The target was a helix-turn-helix protein of the cro/C1 type from Microbacteriaceae, possibly just one domain of it, and the binder was an antibody Fv.

Target sequence: MQTNDSSQDGVILSIELLRIARGMTRKDLAEKLGKDQFWIGHRMNNRVMFKFHEIEAIAAAFGLTIEQFLAVPDAIPQPMQAVAS

Starting antibody: VH: EVQLQESGPSLVKPSQTLSLTCSVTGDSLTDEDWSWIRKFPGNKLEYMGYISYDGDEAYHPSLKSRISITRDTSKNQHYLQLSSVTTEDTATYYCANDDMYYWGEGTLVTVSA VL: DIVLTQSPATLSVTPGDSVSLSCRASQSRKYNGHWYQQKSHESPRLLIKYLFIRESGIPSRFSGSGSGTDFTLSINSVETEDFGMYFCQQISKNFYTFGGGTKLEIK

Predicted complex (target, then binder):
Amino acid sequence: MQTNDSSQDGVILSIELLRIARGMTRKDLAEKLGKDQFWIGHRMNNRVMFKFHEIEAIAAAFGLTIEQFLAVPDAIPQPMQAVAS
Amino acid sequence: EVQLQESGPSLVKPSQTLSLTCSVTGDSLTDEDWSWIRKFPGNKLEYMGYISYDGDEAYHPSLKSRISITRDTSKNQHYLQLSSVTTEDTATYYCANDDMYYWGEGTLVTVSA
Amino acid sequence: DIVLTQSPATLSVTPGDSVSLSCRASQSRKYNGHWYQQKSHESPRLLIKYLFIRESGIPSRFSGSGSGTDFTLSINSVETEDFGMYFCQQISKNFYTFGGGTKLEIK
């Protein structure tokens, strides 16, 4: 099972917010998952949809439950705009 | 520093093939996915398609029958070909990385008899 | 496919004014809204991605907001170098879509 367009956007935003807050590159995250920067980049650019087990692994890599991971965008205060990508 | 430069003819006749080159310095073609975008008179932007780091391509559906994006990794260049052009293909053509962070300067191509 | 409709088409302002530019998507895109600036004779420049994330080197007077179908770019205290075109964008599985643009011009 894989994401649809709406849930994909939420997953992408959660990843960007968490990795930037923790000083991780997209490559750092991909390597923690046993993947490379192209694997993560194709998903972040919507060329490949995340599968559910991939979302679970990403949430675990951030030390979060899947519910906590998916809720990250809902908790954003506006001042996070200064984070570099 | 990554730099992109478009080159090719500035004038193309209707029914001909438009051919443009994007020259990339400061990065390898195999390090990124690369895209073509065009800007029409009246300031409308259209994403045309991309070539991936491993050489696969995908195109905007409205252009799929007329467009080809290819590359030569030994020259660090990628290419746009758009066949059967009309005056409605008159635009400024940009190459960019697919994340849209690096852009070329753009080249105006006029399609006119 | 998703259509992005930007409004207004033109904003005429005096430096120092604060402004908001609107982008409406034909379908809900949640957080998939991105903003570009293009000054005269320049290439587009990415300002903000995923509604909220300002790119490195972009002044703090630029901020983004919205969700669902409505996205807003806000410029607090417009400076003379801010005049030009602004485009919203979304990323979909098959291709990217741009709005029609808003021209920010001096009054």

The site combined a helical face running from Asp5 to Ile20, a stretch from Gln37 to Met49, and the C-terminal tail. Antibody residues carry H: or L: for the heavy or light chain, target residues have no prefix, and numbering is sequential along each chain. All structures and binding effects came from computation and an interface score, with nothing measured. Each candidate was built on, and compared with, the best design so far, called the template.

## Candidate 1

The mutations H:D31V, L:N32D and L:F52L were predicted to destabilize the complex severely, and no reliable pose emerged. In the template, H:Asp31 had grazed Gln37 and Phe38, L:Phe52 had rested on Leu13 and Ile76, and L:Asn32 had hydrogen-bonded to Asp9. Putting a carboxylate beside Asp9 plausibly caused repulsion, though the three effects could not be separated.

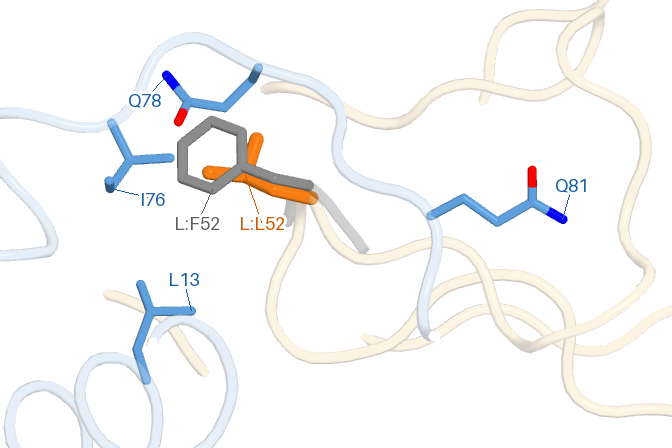
L:F52L near Leu13 and Ile76, with the old side chain in gray, the new one in orange and target residues in blue. Throughout, dashed lines are the polar contacts of just the one model drawn; a bond that most other predictions lack is treated as absent in the text.

## Candidate 2

L:R29N left predicted binding about the same, so the template stayed. The CDR-L1 arginine had formed a salt bridge with Asp9, which asparagine only brushed. That bridge was apparently dispensable, perhaps because water competes well for exposed charges.

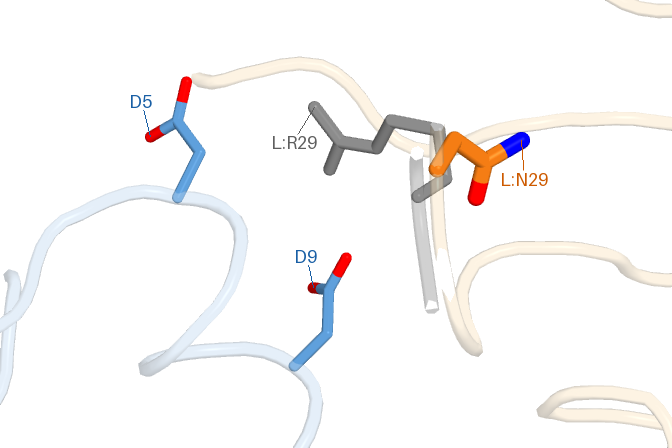
L:R29N beside Asp5 and Asp9.

## Candidate 3

With H:Y50Q, the antibody was predicted to bind far worse. The CDR-H2 tyrosine had lain against Arg47, whereas the glutamine variant gave no trustworthy pose. An aromatic ring offers arginine's flat, charged end a surface that a flexible amide probably could not replace.

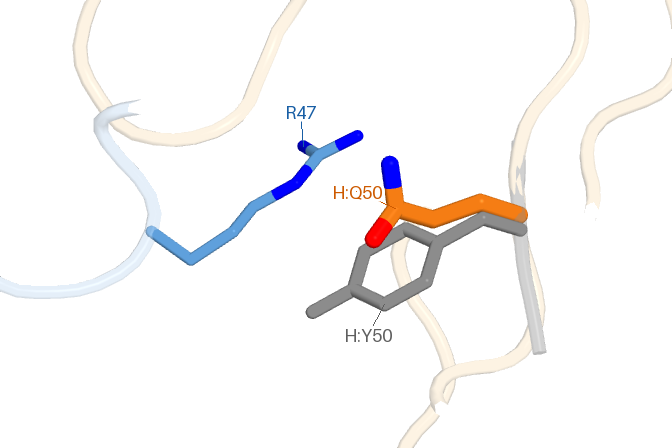
H:Y50Q near Arg47, overlaid on the template's pose.

## Candidate 4

L:I91N was predicted to stabilize the complex and became the template. The CDR-L3 isoleucine had pressed against Asn45 and Asn46. Asparagine gave up that packing but kept the backbone hydrogen bond to Asn46, and L:Tyr96 gained a hydrogen bond to Arg47. A polar side chain may have suited this polar loop and let its neighbor settle.

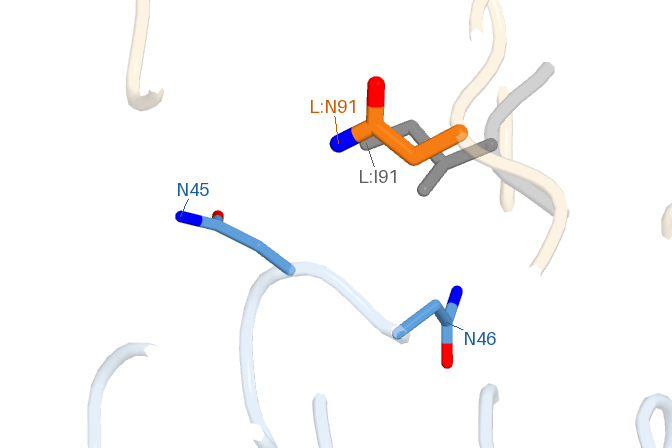
L:I91N beside Asn45 and Asn46.

## Candidate 5

For H:T30V, L:F52N and L:Y96E, the predicted effect was negative. Position H:30 lost its faint touch on Phe38, and L:Asn52 left Leu13 and Ile76 to hydrogen-bond with Gln78 and the Met80 backbone. L:Glu96 replaced tyrosine's packing and hydrogen bonds at Arg47 and Asn45 with a salt bridge to Arg47. The pose shifted, and H:Asp99 lost its links to Arg26 and Asn45. The new polar contacts seemingly did not repay these losses.

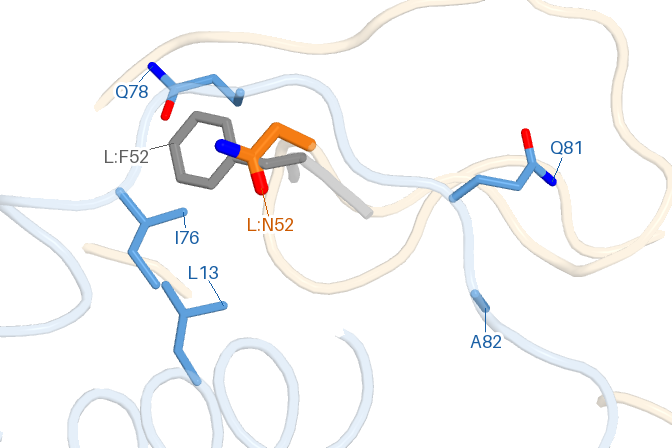
L:F52N among Leu13, Ile76 and Gln78.

## Candidate 6

H:D31E was neutral by the score and was not kept. The CDR-H1 residue exchanged a backbone hydrogen bond to Gln37 for packing on Phe38, apparently an even trade.

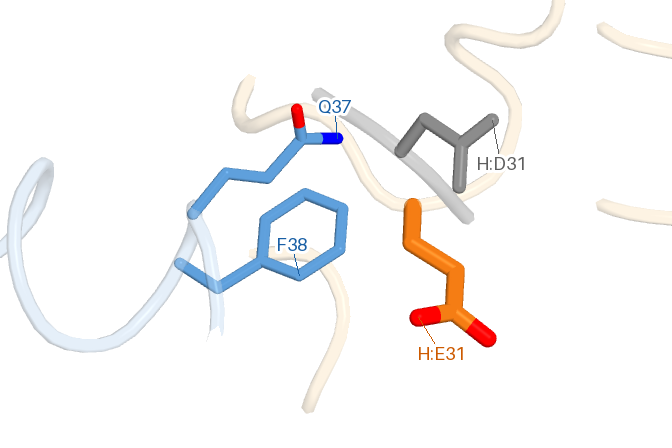
H:D31E beside Gln37 and Phe38.

## Candidate 7

Together, H:Y53V, L:R29Y and L:I53V were predicted to diminish binding sharply, leaving no dependable pose. The original residues had respectively covered Phe38 and His42, paired with Asp9, and touched Leu13. Since the Asp9 bridge had seemed expendable, the two shortened side chains were suspects, though tyrosine's bulk at L:29 could also have mattered.

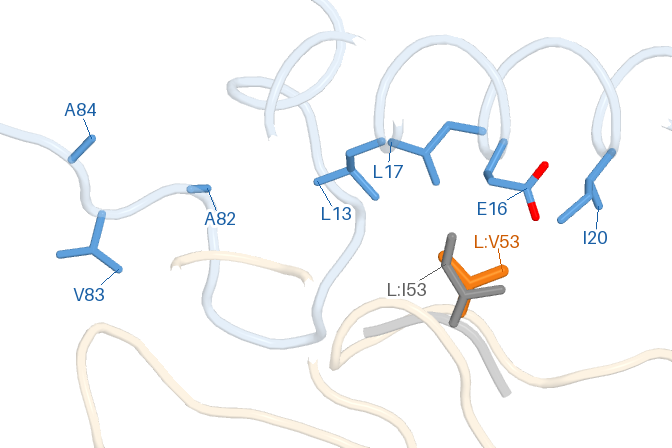
L:I53V near Leu13, Glu16 and Leu17.

## Candidate 8

The combination L:Y31F, L:N32K and L:N91D was far inferior by the score and could not be placed with confidence. L:Tyr31 had nestled against Gly10, Leu13 and Pro73, L:Asn32 had bonded to Asp9, and L:Asn91 had held Asn46 through its backbone. Lysine's charge complemented Asp9, but its length may have been unsuitable. The lost hydroxyl or the new acid might equally have been responsible.

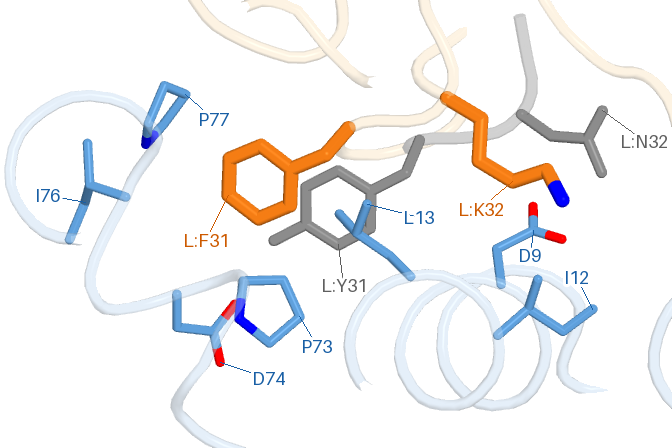
L:Y31F and L:N32K near Asp9, Leu13 and Pro73.

## Candidate 9

H:Y50L was predicted to bind worse. Leucine still leaned on Arg47, and H:Asp33 gained a salt bridge to that arginine, but the framework residue H:Tyr47 lost its hydrogen bond to it. Alongside the glutamine result, this suggested that hydrophobic bulk did part of the job and the aromatic ring did it better.

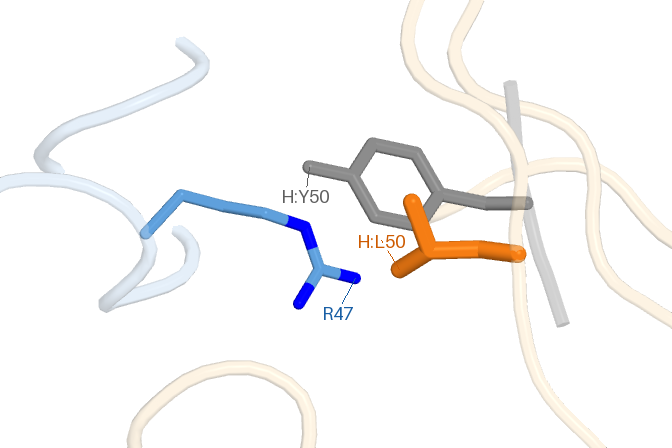
H:Y50L against Arg47.

## Candidate 10

The mutations H:Y50I, L:K49F and L:F52V had a negative predicted effect. Like leucine, isoleucine still contacted Arg47, but both H:Tyr47 and L:Tyr96 let go of it. Framework L:Phe49 removed a positive charge from near Arg19 and Arg26, yet sacrificed the salt bridge to Glu16. L:Val52 left Leu13 and Ile76 and merely skimmed the tail. Any of these losses could have contributed.

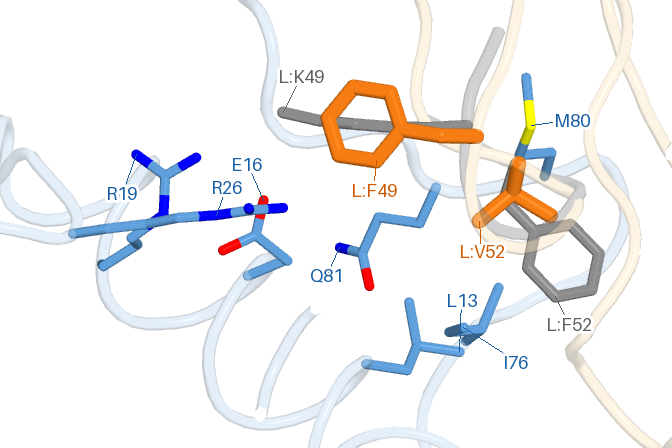
L:F52V and L:K49F near Leu13, Glu16, Arg19 and Arg26.

## Candidate 11

H:T30M, L:I53Y and L:N91S were predicted to destabilize the complex greatly, and no credible pose remained. The replaced residues had grazed Phe38, rested on Leu13, and bonded through the backbone to Asn46. Tyrosine may have crowded the helix, but the contacts did not identify a cause.

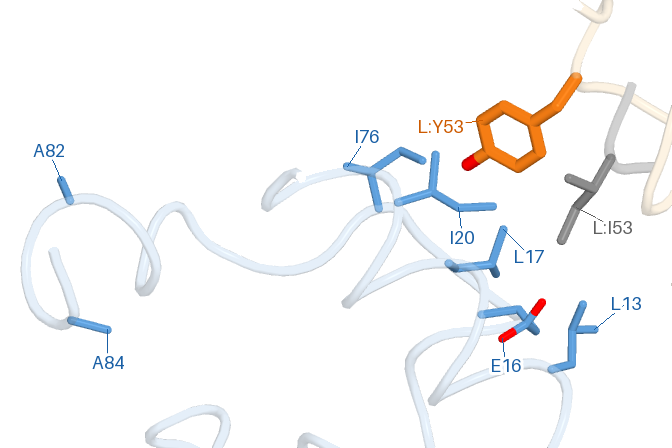
L:I53Y near Leu13, Leu17 and Ile20.

## Candidate 12

The CDR-L2 mutations L:I53W, L:R54W and L:S56Y were predicted to bind far worse, again without a reliable pose. L:Ile53 had contacted Leu13, while the other two had only brushed the tail. Three large aromatics were perhaps more than the space beside the helix and tail could hold.

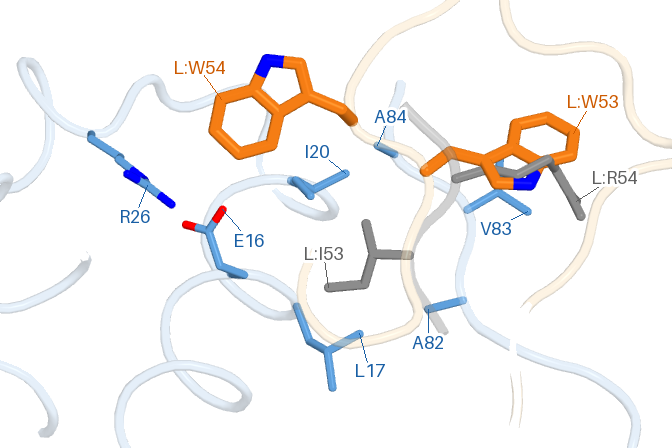
L:I53W and L:R54W near Glu16, Leu17 and Ala82, overlaid on the template's pose.

## Candidate 13

With H:Y53I, L:K30A and L:E55Q, the design was inferior by the score. Isoleucine kept tyrosine's contact with Phe38 but not with His42, and the two light-chain positions touched the target only lightly before and after. Elsewhere, H:Asp33 gained a bridge to Arg47, while the bridges from L:Lys49 to Glu16 and H:Asp99 to Arg26 disappeared. Those indirect losses may have tipped the balance.

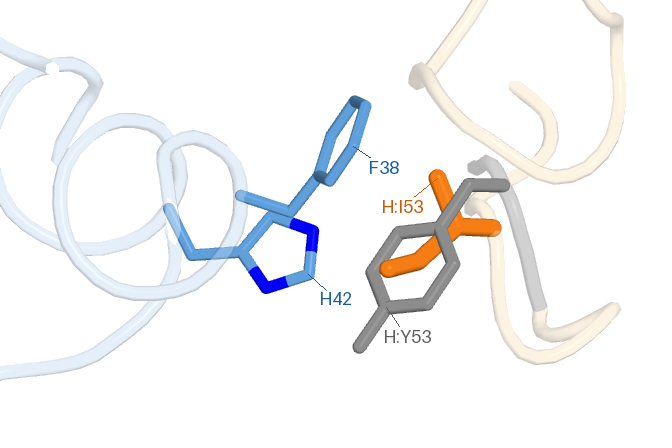
H:Y53I beside Phe38 and His42.

## Candidate 14

H:Y53H, L:K30S and L:K93R were predicted to boost binding, and all three entered the template. Histidine, like isoleucine, packed on Phe38 alone, so losing the His42 contact was unlikely to explain the previous decline by itself. L:Ser30 sat against Ser6, which lysine had only grazed, and L:Arg93 preserved the packing on Met49. Keeping a ring beside Phe38 and fitting closer to Ser6 may have helped, though no mutation was tested alone.

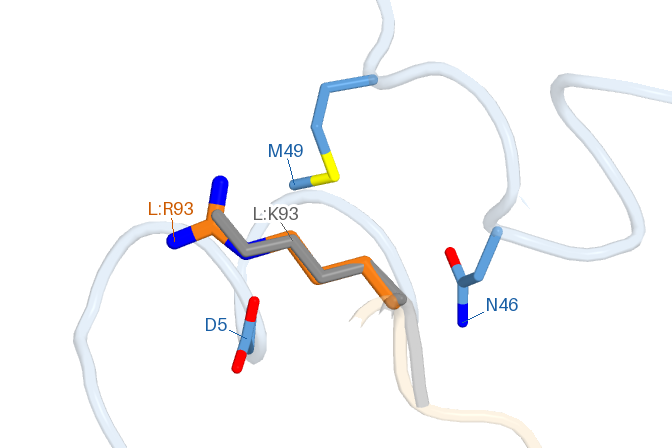
L:K93R near Asp5, Asn46 and Met49.

## Candidate 15

The predicted effect of H:D31N, H:E32Y and L:F52I was positive, and they were carried forward. H:Asn31 traded packing on Phe38 for a backbone hydrogen bond to Gln37, while H:Tyr32, like the glutamate before it, scarcely met Phe38. L:Ile52 kept Leu13 but released Ile76 and Gln78. Meanwhile L:Arg29 gained a bridge to Asp5, L:Ser30 packed on Asp9, and L:Tyr50 on Glu16. The light chain may have seated better along the helix, but the credit remained shared.

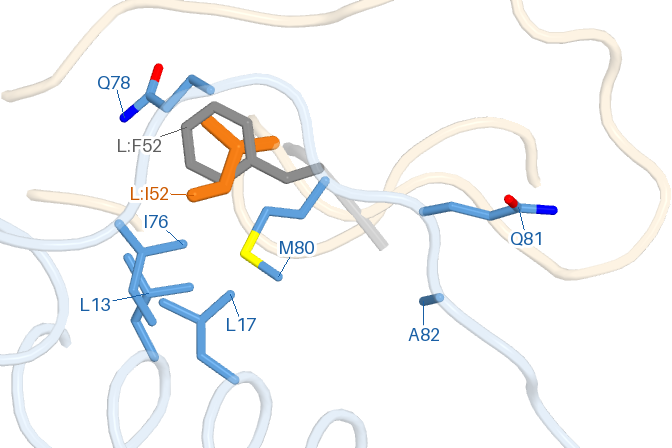
L:F52I near Leu13, Ile76 and Gln78.

## What the predictions favored

Candidate 15 was the best overall, with a confidently modelled interface and far better predicted binding than the start. It carried H:D31N, H:E32Y, H:Y53H, L:K30S, L:F52I, L:I91N and L:K93R.

Final antibody: VH: EVQLQESGPSLVKPSQTLSLTCSVTGDSLTNYDWSWIRKFPGNKLEYMGYISHDGDEAYHPSLKSRISITRDTSKNQHYLQLSSVTTEDTATYYCANDDMYYWGEGTLVTVSA VL: DIVLTQSPATLSVTPGDSVSLSCRASQSRSYNGHWYQQKSHESPRLLIKYLIIRESGIPSRFSGSGSGTDFTLSINSVETEDFGMYFCQQNSRNFYTFGGGTKLEIK

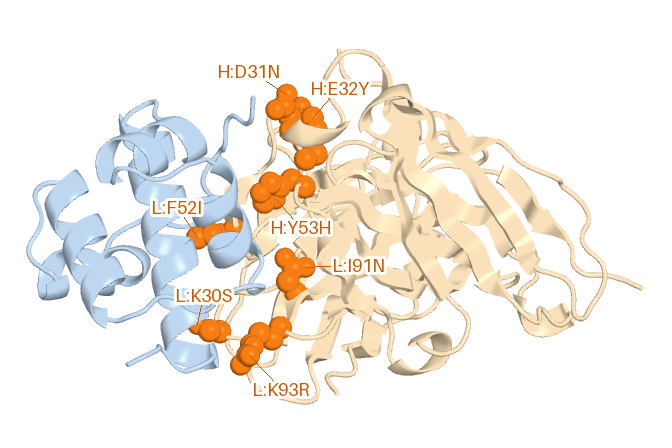
The final complex, with the target in pale blue, the antibody in pale orange and the changed side chains as orange spheres.

The predictions favored enclosing Arg47 with tyrosines at H:47, H:50 and L:96, plus the acid H:Asp98. The clearest single-mutation evidence supported an aromatic ring at H:50 and asparagine over isoleucine at L:91, beside Asn46. Less directly, they favored a ring at H:53 against Phe38, medium-sized hydrophobic residues at L:52 and L:53 on Leu13, with L:Tyr31 alongside, and L:Asn32 and L:Lys49 facing Asp9 and Glu16.

They argued against glutamine or aliphatic residues at H:50 and, from combined mutations only, against charges at L:32 and bulky aromatics at L:53. An added salt bridge to Arg47 never sufficed to improve the score when the tyrosine contacts around it were lost.